# Redesigning a nanobody against a Vibrio G5P protein

The target is a G5P family DNA-binding protein from Vibrio.

Target sequence: MLVIEVAPEDVKVTTRIIPARGDNPARTVYDQTVLFRMGGRSIIESRLSHDSENDRLEAGLYTLDGSSYQINNFGGAELKKGYQQTIIPLKQAIAPFMNSLK

Starting nanobody, numbered sequentially along the chain: EVQLVESGGGLVQPGGSLRLSCAASGFTIGDYIMAWFRQAPGKEREFVAESRQGRSTNYGASVVGRFTMSRDDSKNTVYLQMNSLRAEDTAVYYCAAMDANDYNDYFDYWGQGTLVTVSS

The predicted pose of the binder on its target:
Amino acid sequence: MLVIEVAPEDVKVTTRIIPARGDNPARTVYDQTVLFRMGGRSIIESRLSHDSENDRLEAGLYTLDGSSYQINNFGGAELKKGYQQTIIPLKQAIAPFMNSLK
Amino acid sequence: EVQLVESGGGLVQPGGSLRLSCAASGFTIGDYIMAWFRQAPGKEREFVAESRQGRSTNYGASVVGRFTMSRDDSKNTVYLQMNSLRAEDTAVYYCAAMDANDYNDYFDYWGQGTLVTVSS
Repeated sequence: MLVIEVAPEDVKVTTRIIPARGDNPARTVYDQTVLFRMGGRSIIESRLSHDSENDRLEAGLYTLDGSSYQINNFGGAELKKGYQQTIIPLKQAIAPFMNSLK
Repeated sequence: EVQLVESGGGLVQPGGSLRLSCAASGFTIGDYIMAWFRQAPGKEREFVAESRQGRSTNYGASVVGRFTMSRDDSKNTVYLQMNSLRAEDTAVYYCAAMDANDYNDYFDYWGQGTLVTVSS
């Protein structure tokens, strides 16, 4: 299971301006550092961009919601592109299944 | 050929409602970030709403709580329900699309716009 960790020191955002271009107006985004736990000892630092500072994640463990995946025409599961992925608290992700684990 | 065609604009009184539509052709909206922008005369184009499959819809601060964006993938169409309209909502409303699988922070396709006038 992919686990996404927000370390206590990473409960902050860095502002970044996406410049205006053509018909696109300038936009402000808020970048947050996160850690992807890829299994075993593989931990990869990455960045989440938020549209509001208030969207920053609190410290804790997260995962990808099932809507972050698609099933291809051969029945294989594929991960969607990053901004199509939905990150949810790990506890929220497993809660519906806890009774089945007993 | 990629096209975005907005419709539903018109004249409406303050406090009224309108529903805008944006019909897409040449691509499947399920693979795109779909958005609404607006531009009042003499002002820069302003973000209104954005819909991404698998995420909550984002709204601009000036319209949150009053506007609702939705999508109908079977009709390849997005909608903007505008309630509690105010004079400052008067603008040309544009539909825009960005490839969700090749994200580059910019909307590549734009409609021609539909005029919404909020006046007594």

Every structure and binding effect described here is predicted by computer rather than measured in a laboratory.

## Round 1: R55S

Problem: What happens when R55S replaces a long, positive side chain in the binder's CDR2 with a small polar one?

Solution: Predicted affinity stays about the same. Neither version has a reliable placement on the target, so there are no contacts to compare. The starting design remains the template, the design that new changes are made to.

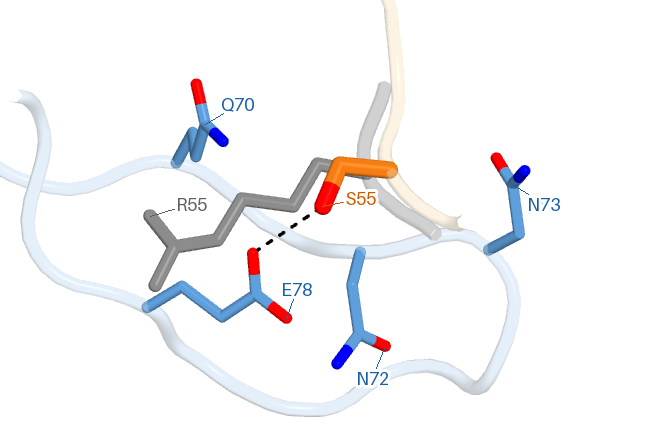
R55S near target Q70, N72, N73 and E78, with the old binder laid onto the new pose, the old side chain gray, the new one orange and target residues blue. Here and below, any dashes link polar atoms that lie close in one sampled model; the text follows the consensus of the predictions, so the two can differ.

## Round 2: I33L and D105F

Problem: How does the binder fare with I33L in CDR1 and D105F, an acid-to-aromatic swap, in CDR3?

Solution: It scores above the template and replaces it. A defined pose appears, with binder L33 against target Y83. Binder F105 rests on target I18, V29 and S49 and forms a backbone hydrogen bond to target R27. A phenyl ring plausibly suits this largely nonpolar patch of strand better than a charge does, though neither change is tested alone.

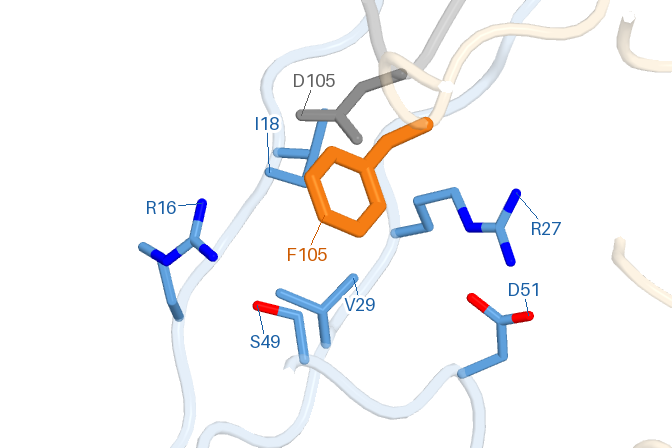
D105F among target R16, I18, R27, V29, S49 and D51.

## Round 3: E50Y, Y103L and Y106I

Problem: E50Y adds a ring to CDR2, while Y103L and Y106I take two from CDR3. What is the net effect?

Solution: Predicted affinity is far lower, and the template stays. In the template, binder E50 forms a salt bridge with target R27, and binder Y103 hydrogen-bonds to target D51 and leans on target Y83. Binder Y106 lies against target I18, R21 and N24 and hydrogen-bonds to the backbone of target P19. The replacements lack the charge or hydroxyls for these bonds, which may be why the variant has no dependable pose.

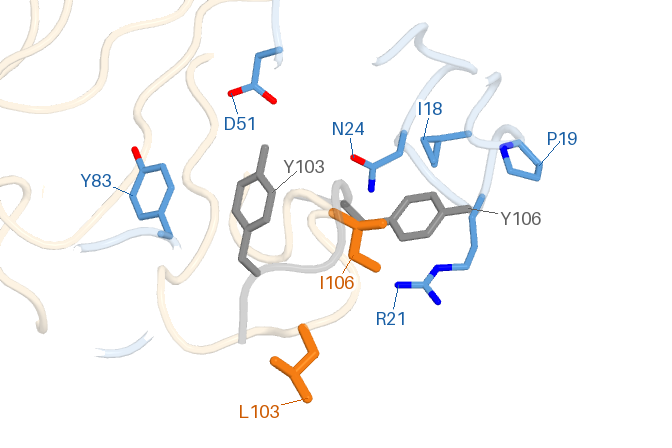
Y106I and Y103L laid onto the earlier pose, near target I18, P19, R21, N24, D51 and Y83.

## Round 4: Y32F, Y106R and F107S

Problem: What follows from Y32F in CDR1 together with Y106R and F107S in CDR3?

Solution: The variant comes out far behind in the prediction and is dropped. Its position on the target becomes uncertain. Binder Y32 and F107 make backbone hydrogen bonds to target Y83 and N24 respectively, which other residues could in principle keep. Y106R is a likelier suspect, since it removes a well-packed ring and puts a positive charge near target R21.

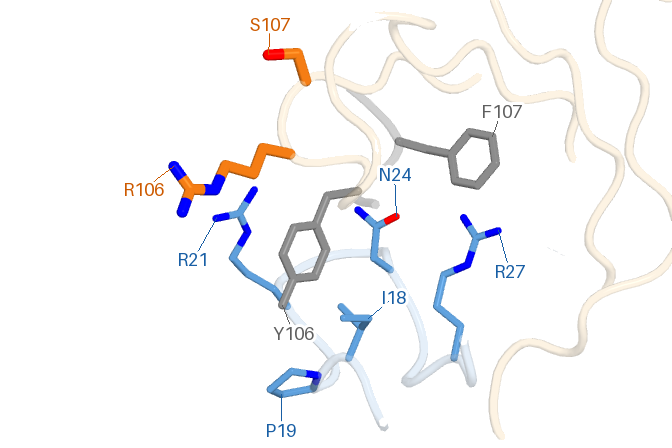
Y106R and F107S laid onto the earlier pose, near target I18, P19, R21, N24 and R27.

## Round 5: N101W and F107Q

Problem: Within CDR3, N101W adds a bulky aromatic and F107Q removes one. How does the trade go?

Solution: It scores far below the template and is discarded. Binder N101 had rested on target K81, and binder F107 had a backbone bond to target N24, but now no clear pose emerges. Tryptophan may crowd the site, or the loop may need the F107 ring.

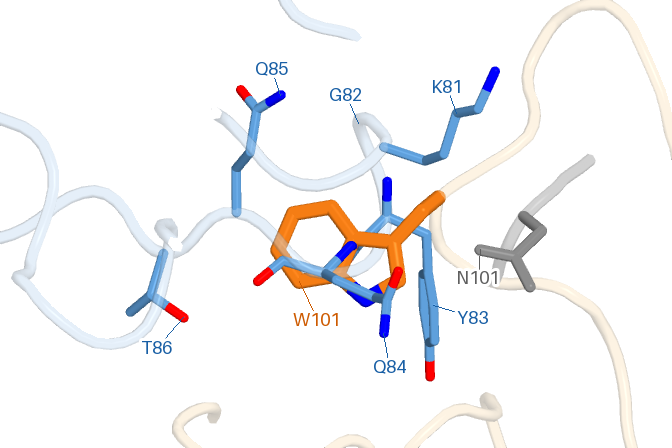
N101W laid onto the earlier pose, beside target K81 through T86.

## Round 6: N101Y and Y106P

Problem: How does CDR3 respond to N101Y paired with Y106P?

Solution: Predicted affinity is much lower, so the template is kept. The binder no longer docks convincingly. Proline cannot reproduce tyrosine's packing against target I18, R21 and N24, and it restricts the backbone. Extra bulk near target K81 may also contribute.

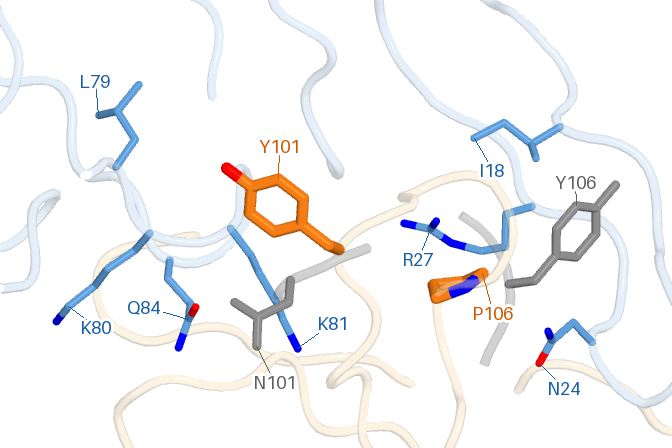
Y106P and N101Y with target I18, N24, R27, K81 and Q84.

## Round 7: F105L, Y106I and F107V

Problem: F105L, Y106I and F107V turn three neighboring CDR3 aromatics into aliphatic residues. Where does this variant land?

Solution: It lands far behind in the prediction and is not kept. The template uses this stretch to cover target I18, R21, N24, V29 and S49, whereas the variant finds no settled position. Hydrophobicity alone seems insufficient, and the reach and flat shape of the rings probably matter.

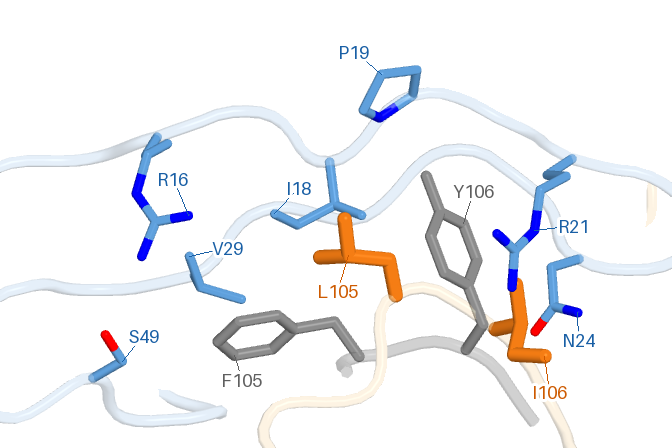
F105L and Y106I laid onto the earlier pose, near target I18, P19, R21, N24, V29 and S49.

## Round 8: Q53S, M98R and A100L

Problem: What do Q53S in CDR2 and M98R and A100L in CDR3 do together?

Solution: Predicted affinity is higher, and all three enter the template. Binder M98 only grazed target R27, while R98 forms a salt bridge with target D51, although it sits near that positive R27. Binder L100 keeps alanine's packing on target Y83 and adds a hydrogen bond between their backbones. Position 53 makes no lasting contact either way.

Elsewhere, binder F105 gains packing on target D51 but loses its bond to target R27, which binder F107 now lies against. Binder L33 leaves target Y83, and binder E50 stops packing on target D51 and comes near the negative target D55. The new bonds plausibly outweigh the losses, but no single change can take the credit.

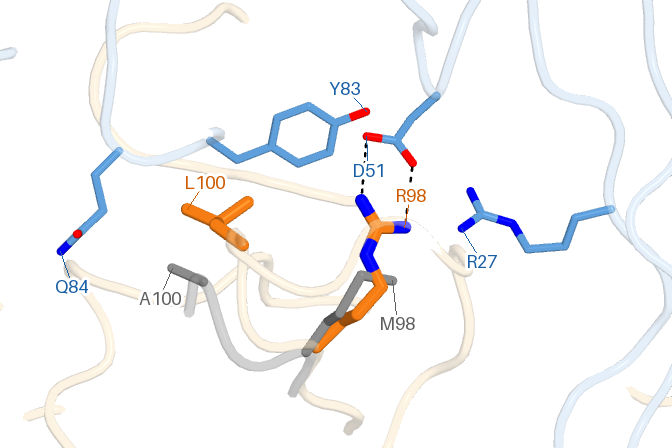
A100L and M98R with target R27, D51, Y83 and Q84.

## Round 9: L33N and F107G

Problem: L33N makes a CDR1 position polar, and F107G removes a CDR3 side chain. What results?

Solution: The pair scores far below the template, which stands. Binder L33 only brushes target D51, whereas binder F107 lies on target R27 and bonds to target N24. Glycine gives up that packing and loosens the backbone, a likely reason the pose is no longer well defined.

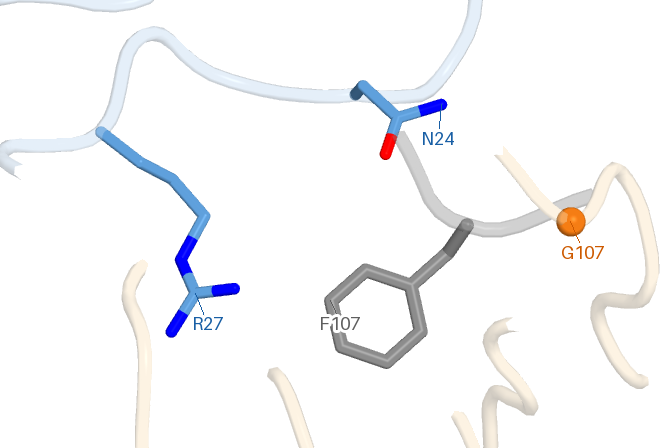
F107G laid onto the earlier pose, beside target N24 and R27.

## Round 10: Y106N

Problem: What does Y106N, a smaller polar residue in CDR3, do on its own?

Solution: Predicted affinity is far lower, and Y106 stays. This one change leaves the binder without a trustworthy pose. Asparagine can form hydrogen bonds, but it is probably too short to cover target I18, R21 and N24 while reaching the backbone of target P19. The earlier losses involving isoleucine, arginine and proline also fit a need for tyrosine here.

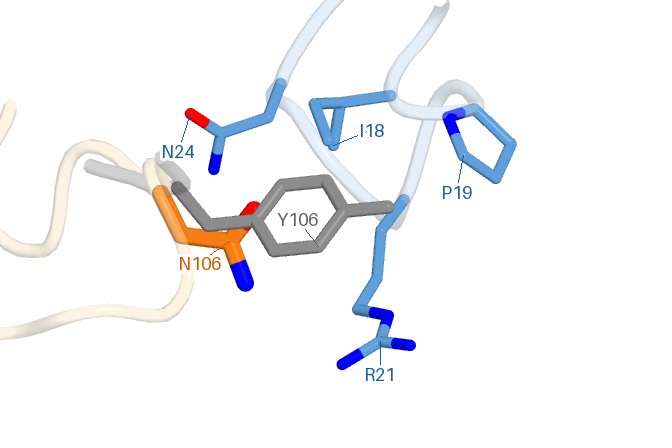
Y106N with target I18, P19, R21 and N24.

## Round 11: N101S

Problem: How does N101S, which shortens a polar CDR3 side chain, compare?

Solution: It comes out ahead in the prediction and joins the template. Binder N101 packed against target K81 and hydrogen-bonded to the backbone of target G82, while serine only skims target K81, G82 and Q84. These lighter contacts do not explain the gain.

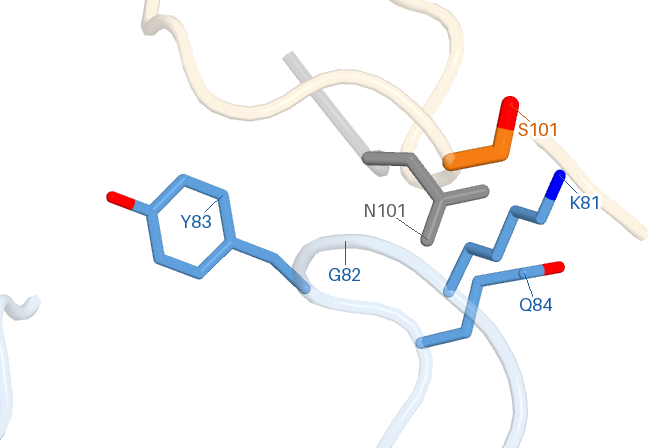
N101S beside target K81, G82, Y83 and Q84.

## Round 12: L100M, F105Y and F107S

Problem: What is the effect of L100M, F105Y and F107S, all in CDR3?

Solution: The variant scores far below the template and is set aside. It cannot be placed with confidence. Binder F105 sits among target I18, V29, S49, D51 and Y83, where an added hydroxyl may fit poorly. Serine cannot replace the F107 ring on target R27, and methionine may disturb leucine's fit against target Y83. Any of these could contribute.

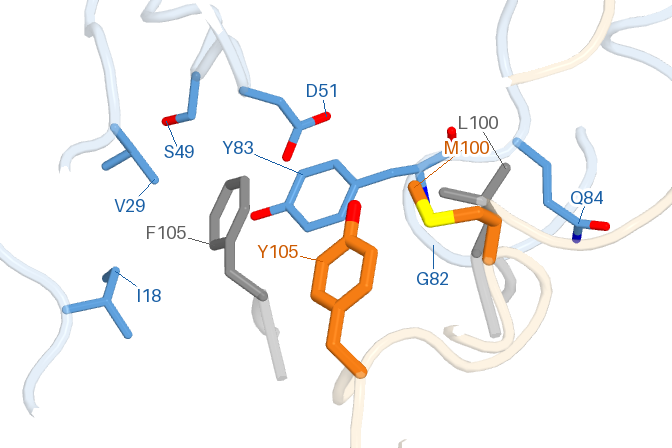
F105Y and L100M laid onto the earlier pose, near target I18, V29, S49, D51 and Y83.

## Round 13: N104D

Problem: N104D adds a negative charge to CDR3 with little change of shape. What does the prediction say?

Solution: It scores about level with the template, which keeps N104. Asparagine lightly touches target Y83, and aspartate also grazes target R21 without forming a salt bridge. The position appears peripheral.

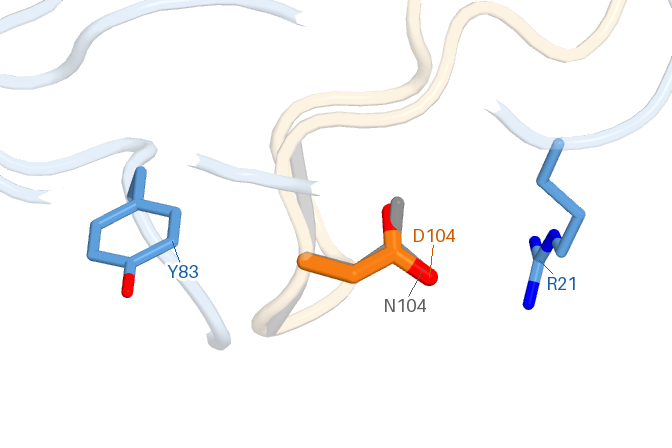
N104D near target R21 and Y83.

## Round 14: S101H and Y103M

Problem: How do S101H and Y103M in CDR3 perform?

Solution: They come out far behind in the prediction, and neither is kept. Binder H101 gains packing on target Y83, and binder E50 on target D51. However, M103 loses the packing and hydrogen bond that tyrosine by now makes with target G82. Target Y83 also loses its backbone bond to binder L100 and its contact with binder F105, suggesting that the loop's wider fit is disturbed.

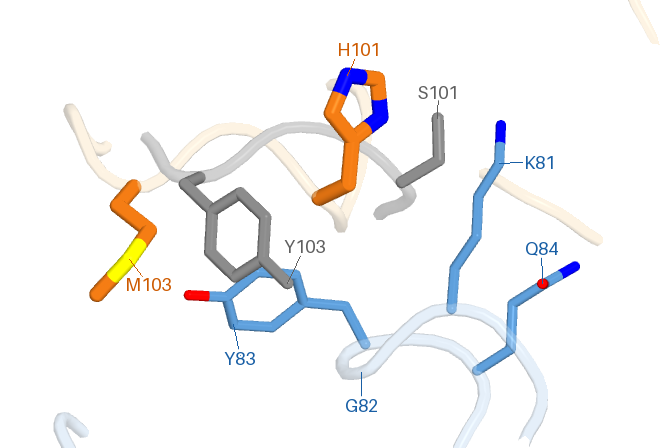
S101H and Y103M beside target K81, G82, Y83 and Q84.

## Round 15: E50D, T57P and D102V

Problem: What comes of E50D and T57P in CDR2 with D102V in CDR3?

Solution: Predicted affinity is higher, and this becomes the template. The shorter binder D50 gives up the salt bridge to target R27 and stays near target D51, but it is clear of the negative target D55. Binder R55 now forms a salt bridge with target D51 and rests on target D55, while binder Y103 loses its bond to target G82.

Before and after, binder position 57 has no stable contact and position 102 only brushes target G82 and Y83. Better charge matching is a plausible explanation, though the changes are not separated.

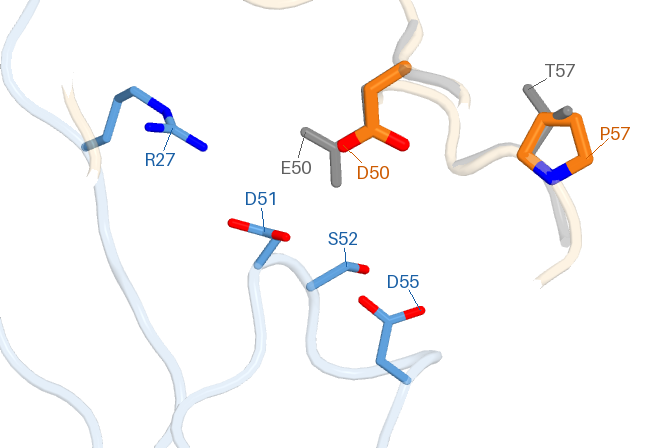
E50D and T57P with target R27, D51, S52 and D55.

## Round 16: L33F, G54F and V102I

Problem: L33F, G54F and V102I enlarge one residue in each of CDR1, CDR2 and CDR3. How does the binder respond?

Solution: It scores below the template, which is retained. Binder F33 and F105 gain packing on target D51, while F54 and I102 make only glancing contacts. Target D51 is no longer near binder D50, but it also loses its salt bridge to binder R55. Rings are probably a poor substitute for a charged partner beside this acid.

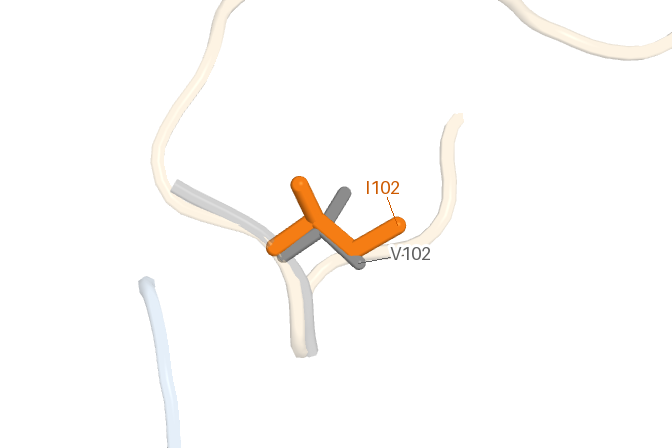
V102I, with no target residue close enough to be drawn.

## What this target wants from a binder

The best design is the template from round 15, with predicted affinity far higher than the start and a confidently modelled interface. It carries I33L, E50D, Q53S, T57P, M98R, A100L, N101S, D102V and D105F.

Its sequence: EVQLVESGGGLVQPGGSLRLSCAASGFTIGDYLMAWFRQAPGKEREFVADSRSGRSPNYGASVVGRFTMSRDDSKNTVYLQMNSLRAEDTAVYYCAARDLSVYNFYFDYWGQGTLVTVSS

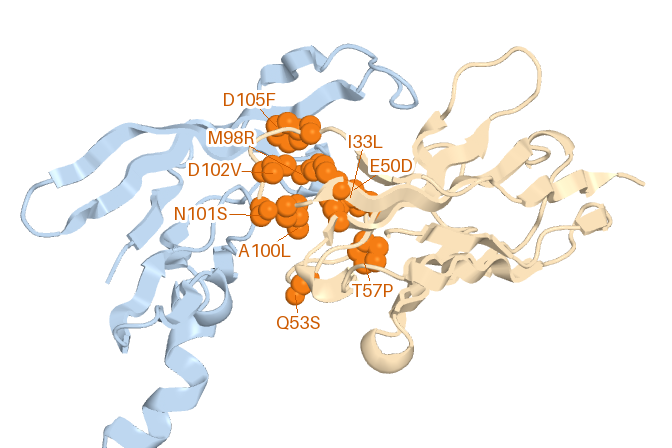
The whole final complex, with the target pale blue, the binder pale orange and side chains that differ from the start as orange spheres.

The predictions favor an aromatic run in CDR3: F105 on target I18, V29 and S49, Y106 along target I18, P19, R21 and N24, and F107 on target R27. Only Y106 is tested alone, so its case is strongest. Binder framework residues F37, R45 and W110 support this run by contacting the target's D23–P25 loop.

Around target Y83, the predictions favor leucine at binder position 100, a small serine at 101 and tyrosine at 103, with binder R52 hydrogen-bonding to the target backbone. At the acidic target D51 and D55, they favor positive partners, supplied by binder R55 and R98, along with a hydrogen bond from binder N58.

The predictions disfavor designs that strip rings from binder positions 103 and 105–107, put bulky residues at 101, or trade a salt bridge to target D51 for aromatic packing, although most of that evidence comes from combined changes.